The target was a nuclear transport factor 2 family protein from Myxococcaceae.

Target sequence: MLKPLATCLMLLALAAHAAAPKPEDAVIEALHAGCEAFRTGNESLAAGFLGDGFTLTDTSGNVTTREQTLLELRNKEPRYEVFRNHDMKVRLYGDTAVVNGITSLKGVAGGKPFTSELRFTDTLIKRNGKWRLVASHVSPLPKPKEEKQGRAAPAGR

Starting nanobody, numbered sequentially along the chain: QVQLVESGGGLVQAGGSLRLSCAASGFVFSLSGMGWYRQAPGKQRELVAAIRSDGSTNYGDSVKGRFTISRGNAKNTVYLQMNSLSVEDTAVYYCARWLALLVDARGEHIAAYWGQGTQVTVSS

This is the structural model for those sequences.
């Protein structure tokens, strides 16, 4: 009669194999923590997330720096209600990550409400066991076409 | 702290000219996109002219060919040269700095830092 020892070893090996997190998950977690730092206006958490020499290239080709970004948070202008990254696709190259995704924003700036939808490409570097954002490039998402814009009027020709 | 201080507004006859200045501090001016906006009584604030860090510009349709935006990076100053003024140009003019992540549904930047404004009044 065969002992069930082989079955126990197989189950232990499967459990140990399934316990390891994917390295891409750490990048996604860092980006979510960064979003929360910006949403709450937490300059200290944002400073820990943004790497040395961080730059953001915006939709007009302007480049802002880590220092300018932290100054905006310190001044609490804008004030974010929603700052959410989603639809993220991570590519790992050792201690470098490139991420494509979408950022959805909502808040108040200059006393007026705003919403923004941005496609981003982010570059992160792992230093001392932590992923830090070192470059971001954003462009506006195309606004979904309203059906009224593409429809013929009922009475029109 | 970010500070934007406009000057150069005033009363001018139709057909005349004015030059507005905006002195900026508290940020890296040479890397920032800047704009001039205006608001006439009872109207929404509208973009008049914009200048990017690379010096490229764009203008509102009603001012194109009459107004010129420029920047002096050594003086941290944005200028608006306004020529061929008409009564429809009467408004409070505001200098503004864009924030990188704030765009509207059309992809236009939403300015977040504003000066206090300078009045331009064009008499007929």
């Amino acid at each position: 009669m065969l002992k069930p020892l082989a079955t126990c070893l197989m189950l232990l090996a499967l459990a140990a194999h399934a316990a390891a997190p994917k390295p891409e998950d750490a990048v996604i977690e860092a980006l979510h923590a960064g979003c929360e730092a910006f949403r709450t206006g937490n300059e200290s958490l944002a400073a820990g997330f943004l790497g040395d020499g961080f730059t953001l290239t915006d939709t007009s080709g302007n480049v802002t720096t880590r220092e300018q970004t932290l100054l905006e948070l310190r001044n609490k202008e804008p004030r974010y209600e929603v700052f959410r990254n989603h639809d993220m696709k991570v590519r790992l190259y050792g201690d470098t990550a490139v991420v494509n995704g979408i950022t959805s924003l909502k808040g108040v700036a200059g006393g007026k409400p705003f919403t923004s939808e941005l496609r981003f490409t982010d570059t992160l570097i792992k230093r001392n066991g932590k992923w830090r954002l070192v470059a971001s490039h954003v462009s506006p998402l195309p606004k979904p076409k309203e059906e009224k814009q593409g429809r013929a009027a009922p009475a029109g020709r | 702290q970010v500070q934007l201080v406009e000057s150069g507004g005033g009363l001018v006859q139709a057909g005349g000219s004015l030059r507005l200045s905006c002195a900026a501090s508290g940020f890296v001016f040479s890397l920032s996109g800047m704009g001039w906006y205006r608001q006439a009584p009872g109207k929404q604030r509208e973009l008049v002219a914009a200048i990017r860090s690379d010096g490229s510009t764009n203008y509102g349709d009603s001012v194109k060919g009459r107004f010129t935006i420029s920047r002096g990076n050594a003086k941290n100053t944005v200028y608006l040269q306004m020529n061929s003024l008409s009564v429809e140009d009467t408004a409070v003019y505001y200098c503004a700095r864009w924030l990188a992540l704030l765009v509207d549904a059309r992809g236009e930047h939403i300015a977040a830092y504003w000066g206090q404004g300078t009045q331009v009044t064009v008499s007929s």

All structures and outcomes were computed by prediction, and none was measured in an assay.

## Candidate 1: position 107

Introducing isoleucine in place of Gly107 into the binder decreased its predicted affinity relative to the starting design, the initial baseline. This CDR3 glycine had only grazed target Thr59 and Pro140. A branched side chain may have crowded the site or restricted the loop, but the variant could not be placed reliably enough to tell.

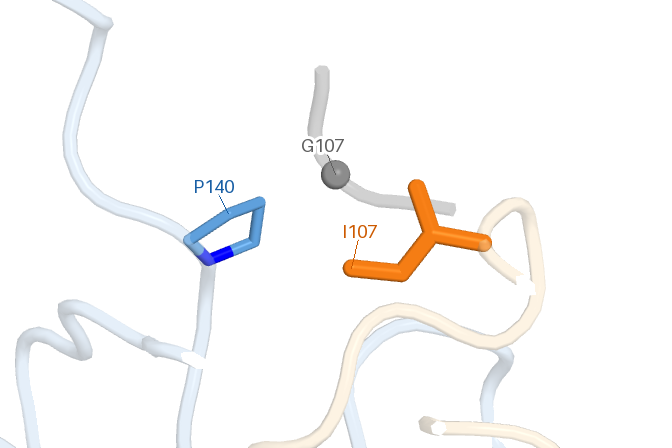
Isoleucine (orange) in place of Gly107 (gray), overlaid on the earlier pose near target Pro140 (blue). In every panel, a dashed line is a polar contact in that particular model; the description keeps to bonds found in a majority of the models.

## Candidate 2: positions 97 and 102

With glutamine in place of Arg97 and tryptophan in place of Leu102, both in CDR3, the binder was predicted to hold the target less firmly. Arg97 had formed a salt bridge with target Glu72, and Leu102 had rested against target Phe114. No dependable pose emerged, and the lost charge, the added bulk or both could have been responsible.

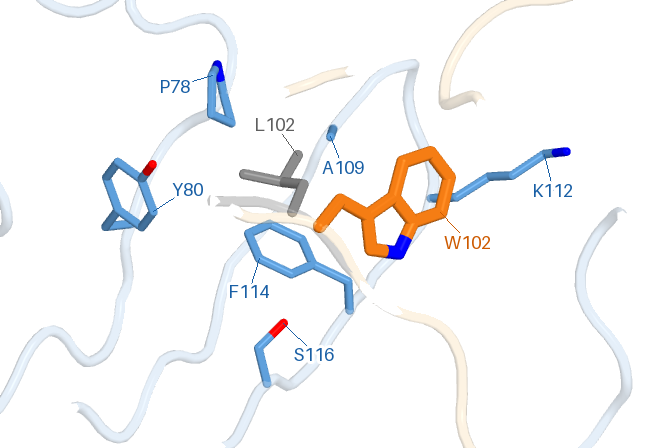
Tryptophan in place of Leu102, with target Pro78, Tyr80 and Phe114.

## Candidate 3: position 53

The variant with valine in place of Ser53 was a worse predicted binder than the baseline. This CDR2 serine had hydrogen-bonded to target Asn62 through both backbone and side chain. Valine's branched bulk may have hindered that close approach, although its placement was uncertain.

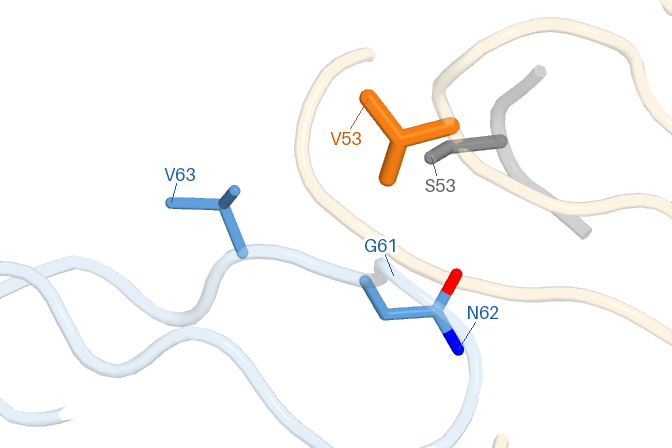
Valine in place of Ser53, with target Gly61, Asn62 and Val63.

## Candidate 4: position 52

Carrying alanine in place of Arg52, the binder formed a weaker modelled interaction than the baseline did. The long CDR2 arginine had lain against Ser60 in a target loop. The variant's pose was unresolved, but a methyl group probably could not span the same distance.

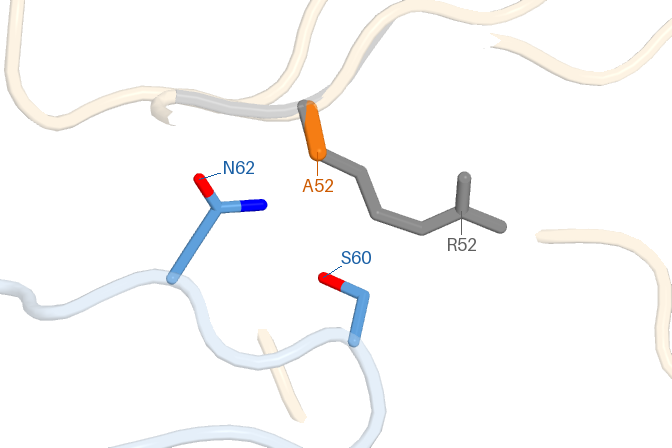
Alanine in place of Arg52, overlaid on the earlier pose near target Ser60 and Asn62.

## Candidate 5: positions 99 and 112

Once CDR3 had phenylalanine in place of Leu99 and tyrosine in place of Ala112, the binder was expected to grip more loosely than the baseline. Leu99 had contacted target Pro78, while Ala112 had skimmed target Ala109 and Gly110. Either ring may have been too large, though no trustworthy pose was available to show this.

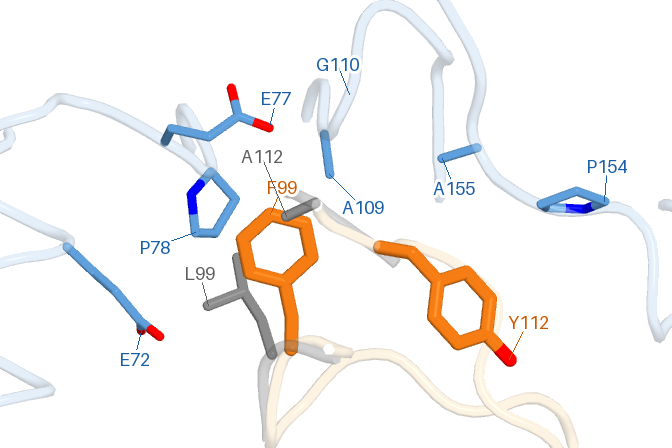
Phenylalanine in place of Leu99 and tyrosine in place of Ala112, with target Pro78, Ala109 and Gly110.

## Candidate 6: positions 101 and 113

For the CDR3 variant with phenylalanine in place of Leu101 and lysine in place of Tyr113, predicted affinity sank below the baseline. Leu101 had nestled among target Leu56, Phe83, Leu105, Leu118 and Val138, a hydrophobic pocket on the strands, and Tyr113 had leaned on target Glu77. A rigid ring may have fitted the pocket poorly, or lysine may have failed to replace tyrosine's broad face. The uncertain pose left both explanations open.

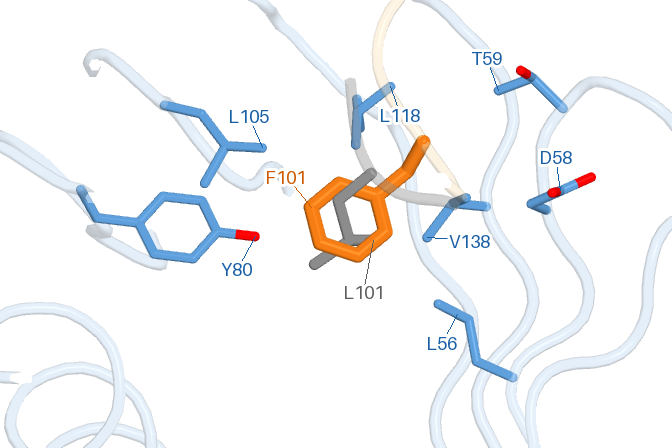
Phenylalanine in place of Leu101, with target Leu56, Leu105, Leu118 and Val138.

## Candidate 7: positions 28 and 102

Introducing leucine in place of Val28 and tyrosine in place of Leu102 left predicted affinity about unchanged. In CDR1, valine had scarcely reached target Gln68, whereas leucine met Glu67, Gln68 and Leu71 along that helix. Tyrosine preserved the contact with target Phe114, but binder Ala105 parted from target Lys143. The added helix contacts brought no net gain, and the starting design remained the baseline.

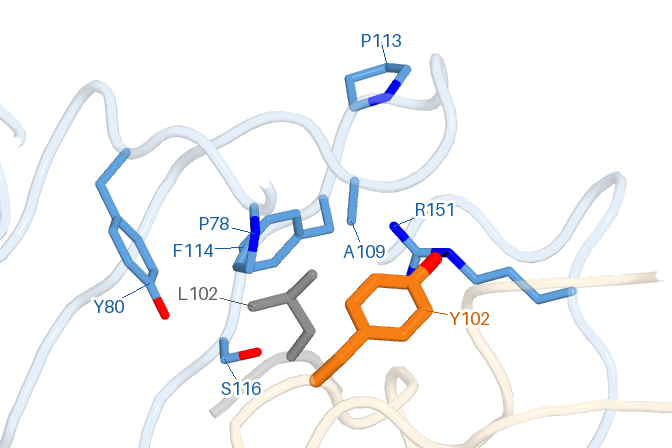
Tyrosine in place of Leu102, with target Pro78, Tyr80 and Phe114.

## Candidate 8: positions 28 and 102

With threonine in place of Val28 and alanine in place of Leu102, the binder was predicted to hold the target more firmly, and it became the baseline. In a shifted pose, Thr28 settled against target Gln68, and Ala102 touched target Pro78 as well as Phe114. Binder Leu99 and Ile110 gained contacts with target Glu77 and Ala109, respectively.

In exchange, binder Ser53 lost its side-chain hydrogen bond to target Asn62, and binder Ala100 and Leu101 drew away from target Asp58 and Leu118. The small alanine may have let CDR3 reseat, but this pairing isolated neither mutation.

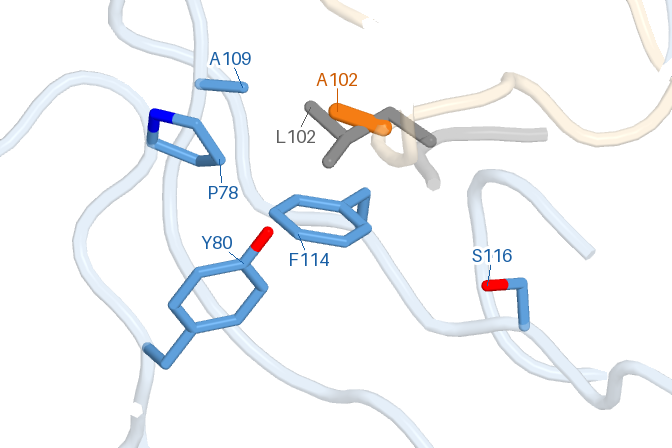
Alanine in place of Leu102, with target Pro78, Ala109 and Phe114.

## Candidate 9: positions 28 and 104

The variant with tyrosine in place of Thr28 and alanine in place of Asp104 was a far worse predicted binder than the baseline. Thr28 had contacted target Gln68, whereas Asp104 in CDR3 had no consistent partner on the target. Without a credible pose, crowding at the helix could not be distinguished from a change in loop shape.

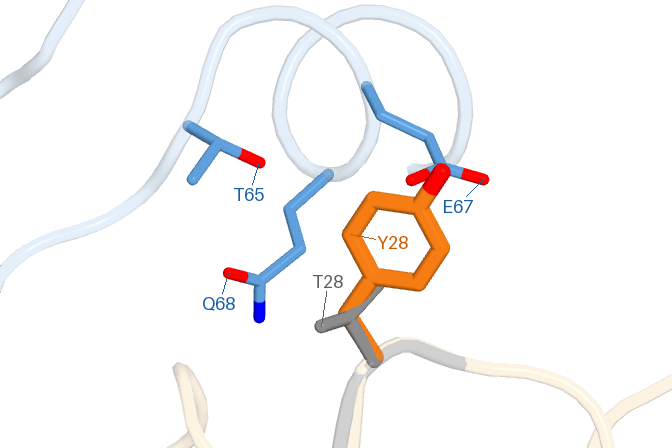
Tyrosine in place of Thr28, overlaid on the earlier pose near target Thr65, Glu67 and Gln68.

## Candidate 10: positions 103 and 104

Carrying tyrosine in place of Val103 and valine in place of Asp104, the binder formed a much weaker modelled interaction than the baseline and could not be positioned with confidence. Val103 had lightly brushed target Thr59 and residues 114 to 116, where a ring may have lacked room. Both variants lacking Asp104 fared badly, hinting at a role in shaping CDR3, but it was never mutated alone.

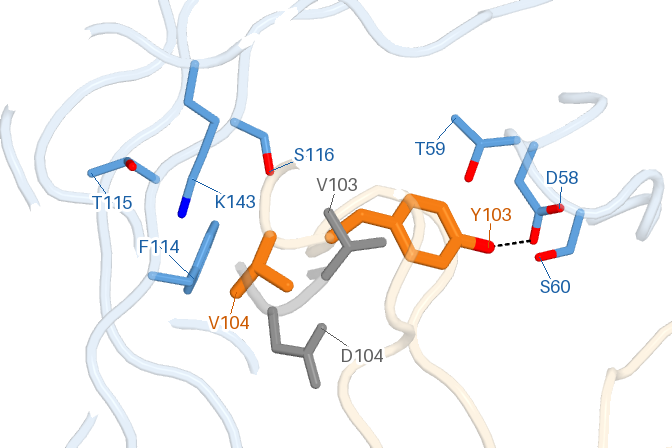
Tyrosine in place of Val103 and valine in place of Asp104, with target Thr59, Phe114 and Ser116.

## Candidate 11: position 53

Once glycine stood in place of Ser53, the binder was expected to grip more tightly than the baseline, and the mutation was kept. The backbone hydrogen bond to target Asn62 persisted, and binder Thr28 gained one to target Gln68. Serine's hydroxyl had already lost its target partner. Together with the valine result, this suggested that minimal bulk eased the backbone's approach to the target strand.

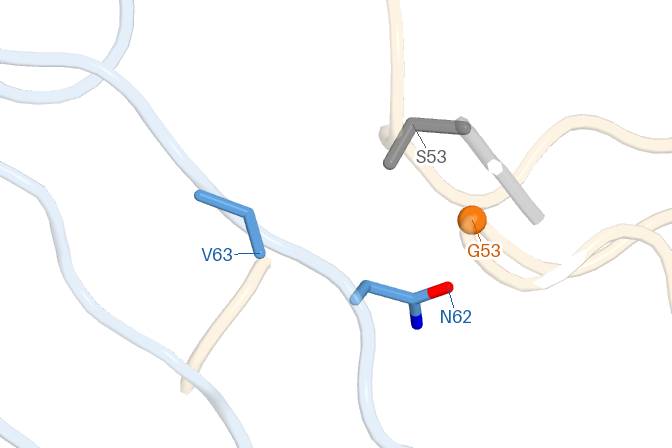
Glycine in place of Ser53, with target Asn62 and Val63.

## Candidate 12: position 109

The predicted affinity of the variant with tyrosine in place of His109 fell below the baseline. This CDR3 histidine had contacted target Asp58 and hydrogen-bonded to target Ser60, while tyrosine merely rested against Ser60. The pose shifted, adding some packing elsewhere but breaking the hydrogen bonds from binder Thr28 and Ser32 to target Gln68. The compact imidazole apparently suited this polar patch better.

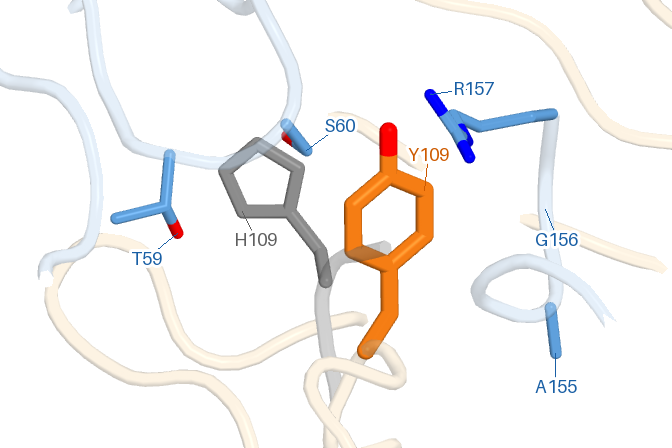
Tyrosine in place of His109, with the old binder overlaid on the new pose near target Thr59 and Ser60.

## Candidate 13: position 102

Introducing leucine in place of Ala102 greatly decreased predicted affinity. Alanine had sat against target Phe114, and restoring the original leucine left no reliable pose. Because leucine had met the same ring in the starting design, the penalty probably depended on how the surrounding loops now sat.

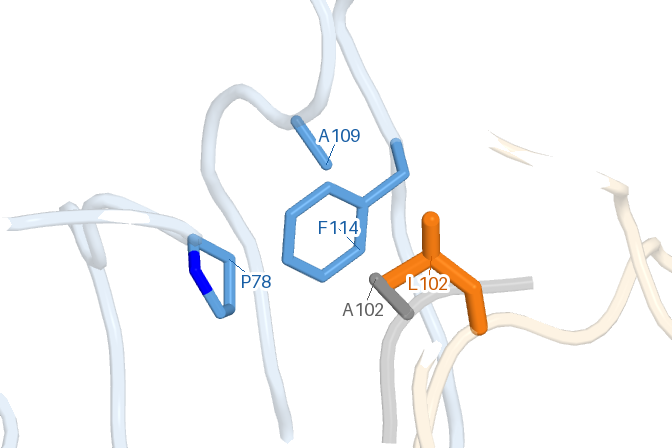
Leucine in place of Ala102, with target Pro78, Ala109 and Phe114.

## Candidate 14: positions 33 and 102

With leucine in place of both Gly33 and Ala102, the binder was predicted to hold the target more firmly, and both mutations entered the baseline. In CDR1, Leu33 pressed against target Asn62, which glycine had hardly reached, while Leu102 met target Phe114. As the pose shifted, binder Leu31 gained a backbone hydrogen bond to target Asn62 and binder Leu101 regained target Leu118. Losses included the backbone bond from binder Thr28 to target Gln68.

Only Leu33 distinguished this candidate from the previous one, so it accounted for the reversal, perhaps by favoring a pose with room for Leu102.

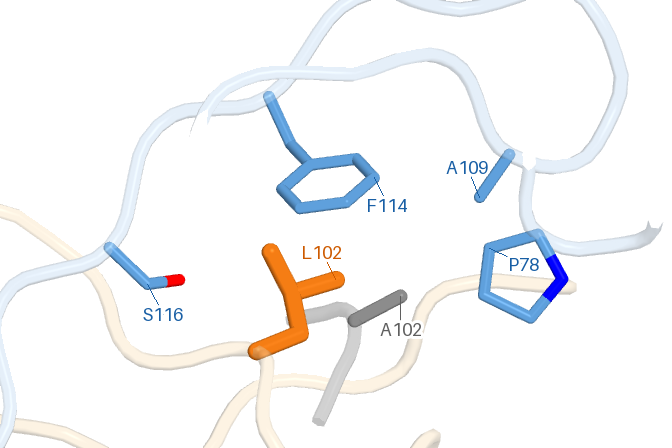
Leucine in place of Ala102, with target Pro78, Phe114 and Ser116.

## Candidate 15: position 31

The variant with valine in place of Leu31 was a better predicted binder than the baseline and replaced it. The shorter CDR1 residue kept its backbone hydrogen bond to target Asn62 and traded contacts with target Thr65 and Gln68 for Thr64. This may have freed target Gln68, which now hydrogen-bonded to both the backbone and side chain of binder Thr28.

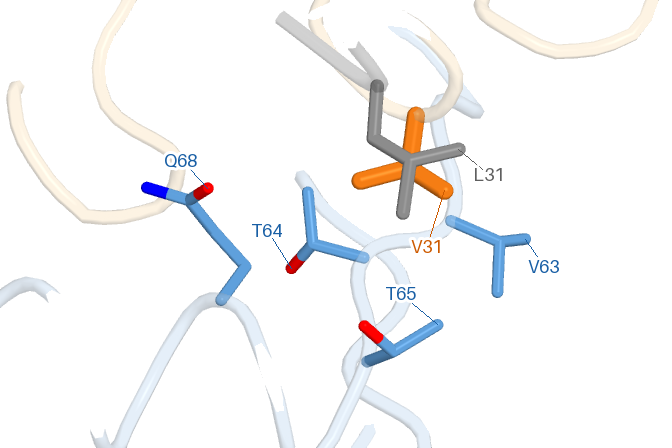
Valine in place of Leu31, with target Thr64, Thr65 and Gln68.

## Overall preferences

Candidate 15 ranked highest, with predicted binding far better than that of the starting design, from which it differed at Thr28, Val31, Leu33 and Gly53.

Final sequence: QVQLVESGGGLVQAGGSLRLSCAASGFTFSVSLMGWYRQAPGKQRELVAAIRGDGSTNYGDSVKGRFTISRGNAKNTVYLQMNSLSVEDTAVYYCARWLALLVDARGEHIAAYWGQGTQVTVSS

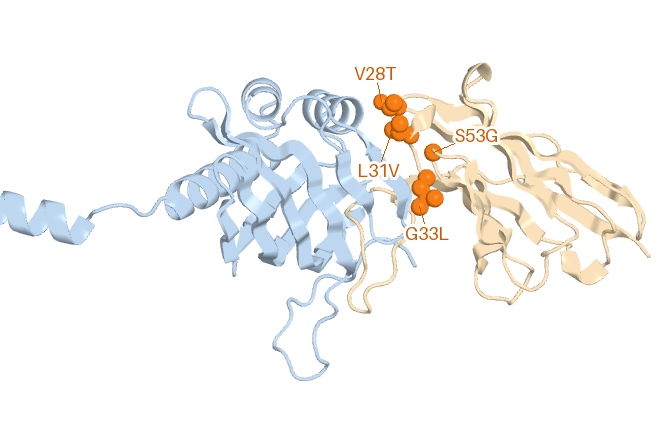
The final complex, with the target pale blue, the binder pale orange and side chains that differ from the start as orange spheres.

The predictions favored an aliphatic CDR3 core, with Leu101 in the target's hydrophobic pocket, Leu99 on target Pro78 and Val103 backbone-bonded to target Ser116. Around it, binder Arg97, His109 and Tyr113 supplied polar partners for target Glu72, Ser60 and Glu77, respectively. Of these binder residues, only His109 was tested alone.

Near target Asn62, the predictions preferred a binder with the long Arg52, a minimal Gly53 and aliphatic Val31 and Leu33, alongside a small polar Thr28 facing target Gln68. At binder position 102, alanine was preferred when Thr28 and Gly53 accompanied Gly33, whereas leucine did well with Leu33. The predictions disfavored branched residues at binder positions 53 and 107, alanine at 52 and tyrosine at 109. Aromatic rings at 28, 99, 101 and 103 also appeared unfavorable, although that evidence came only from paired mutations.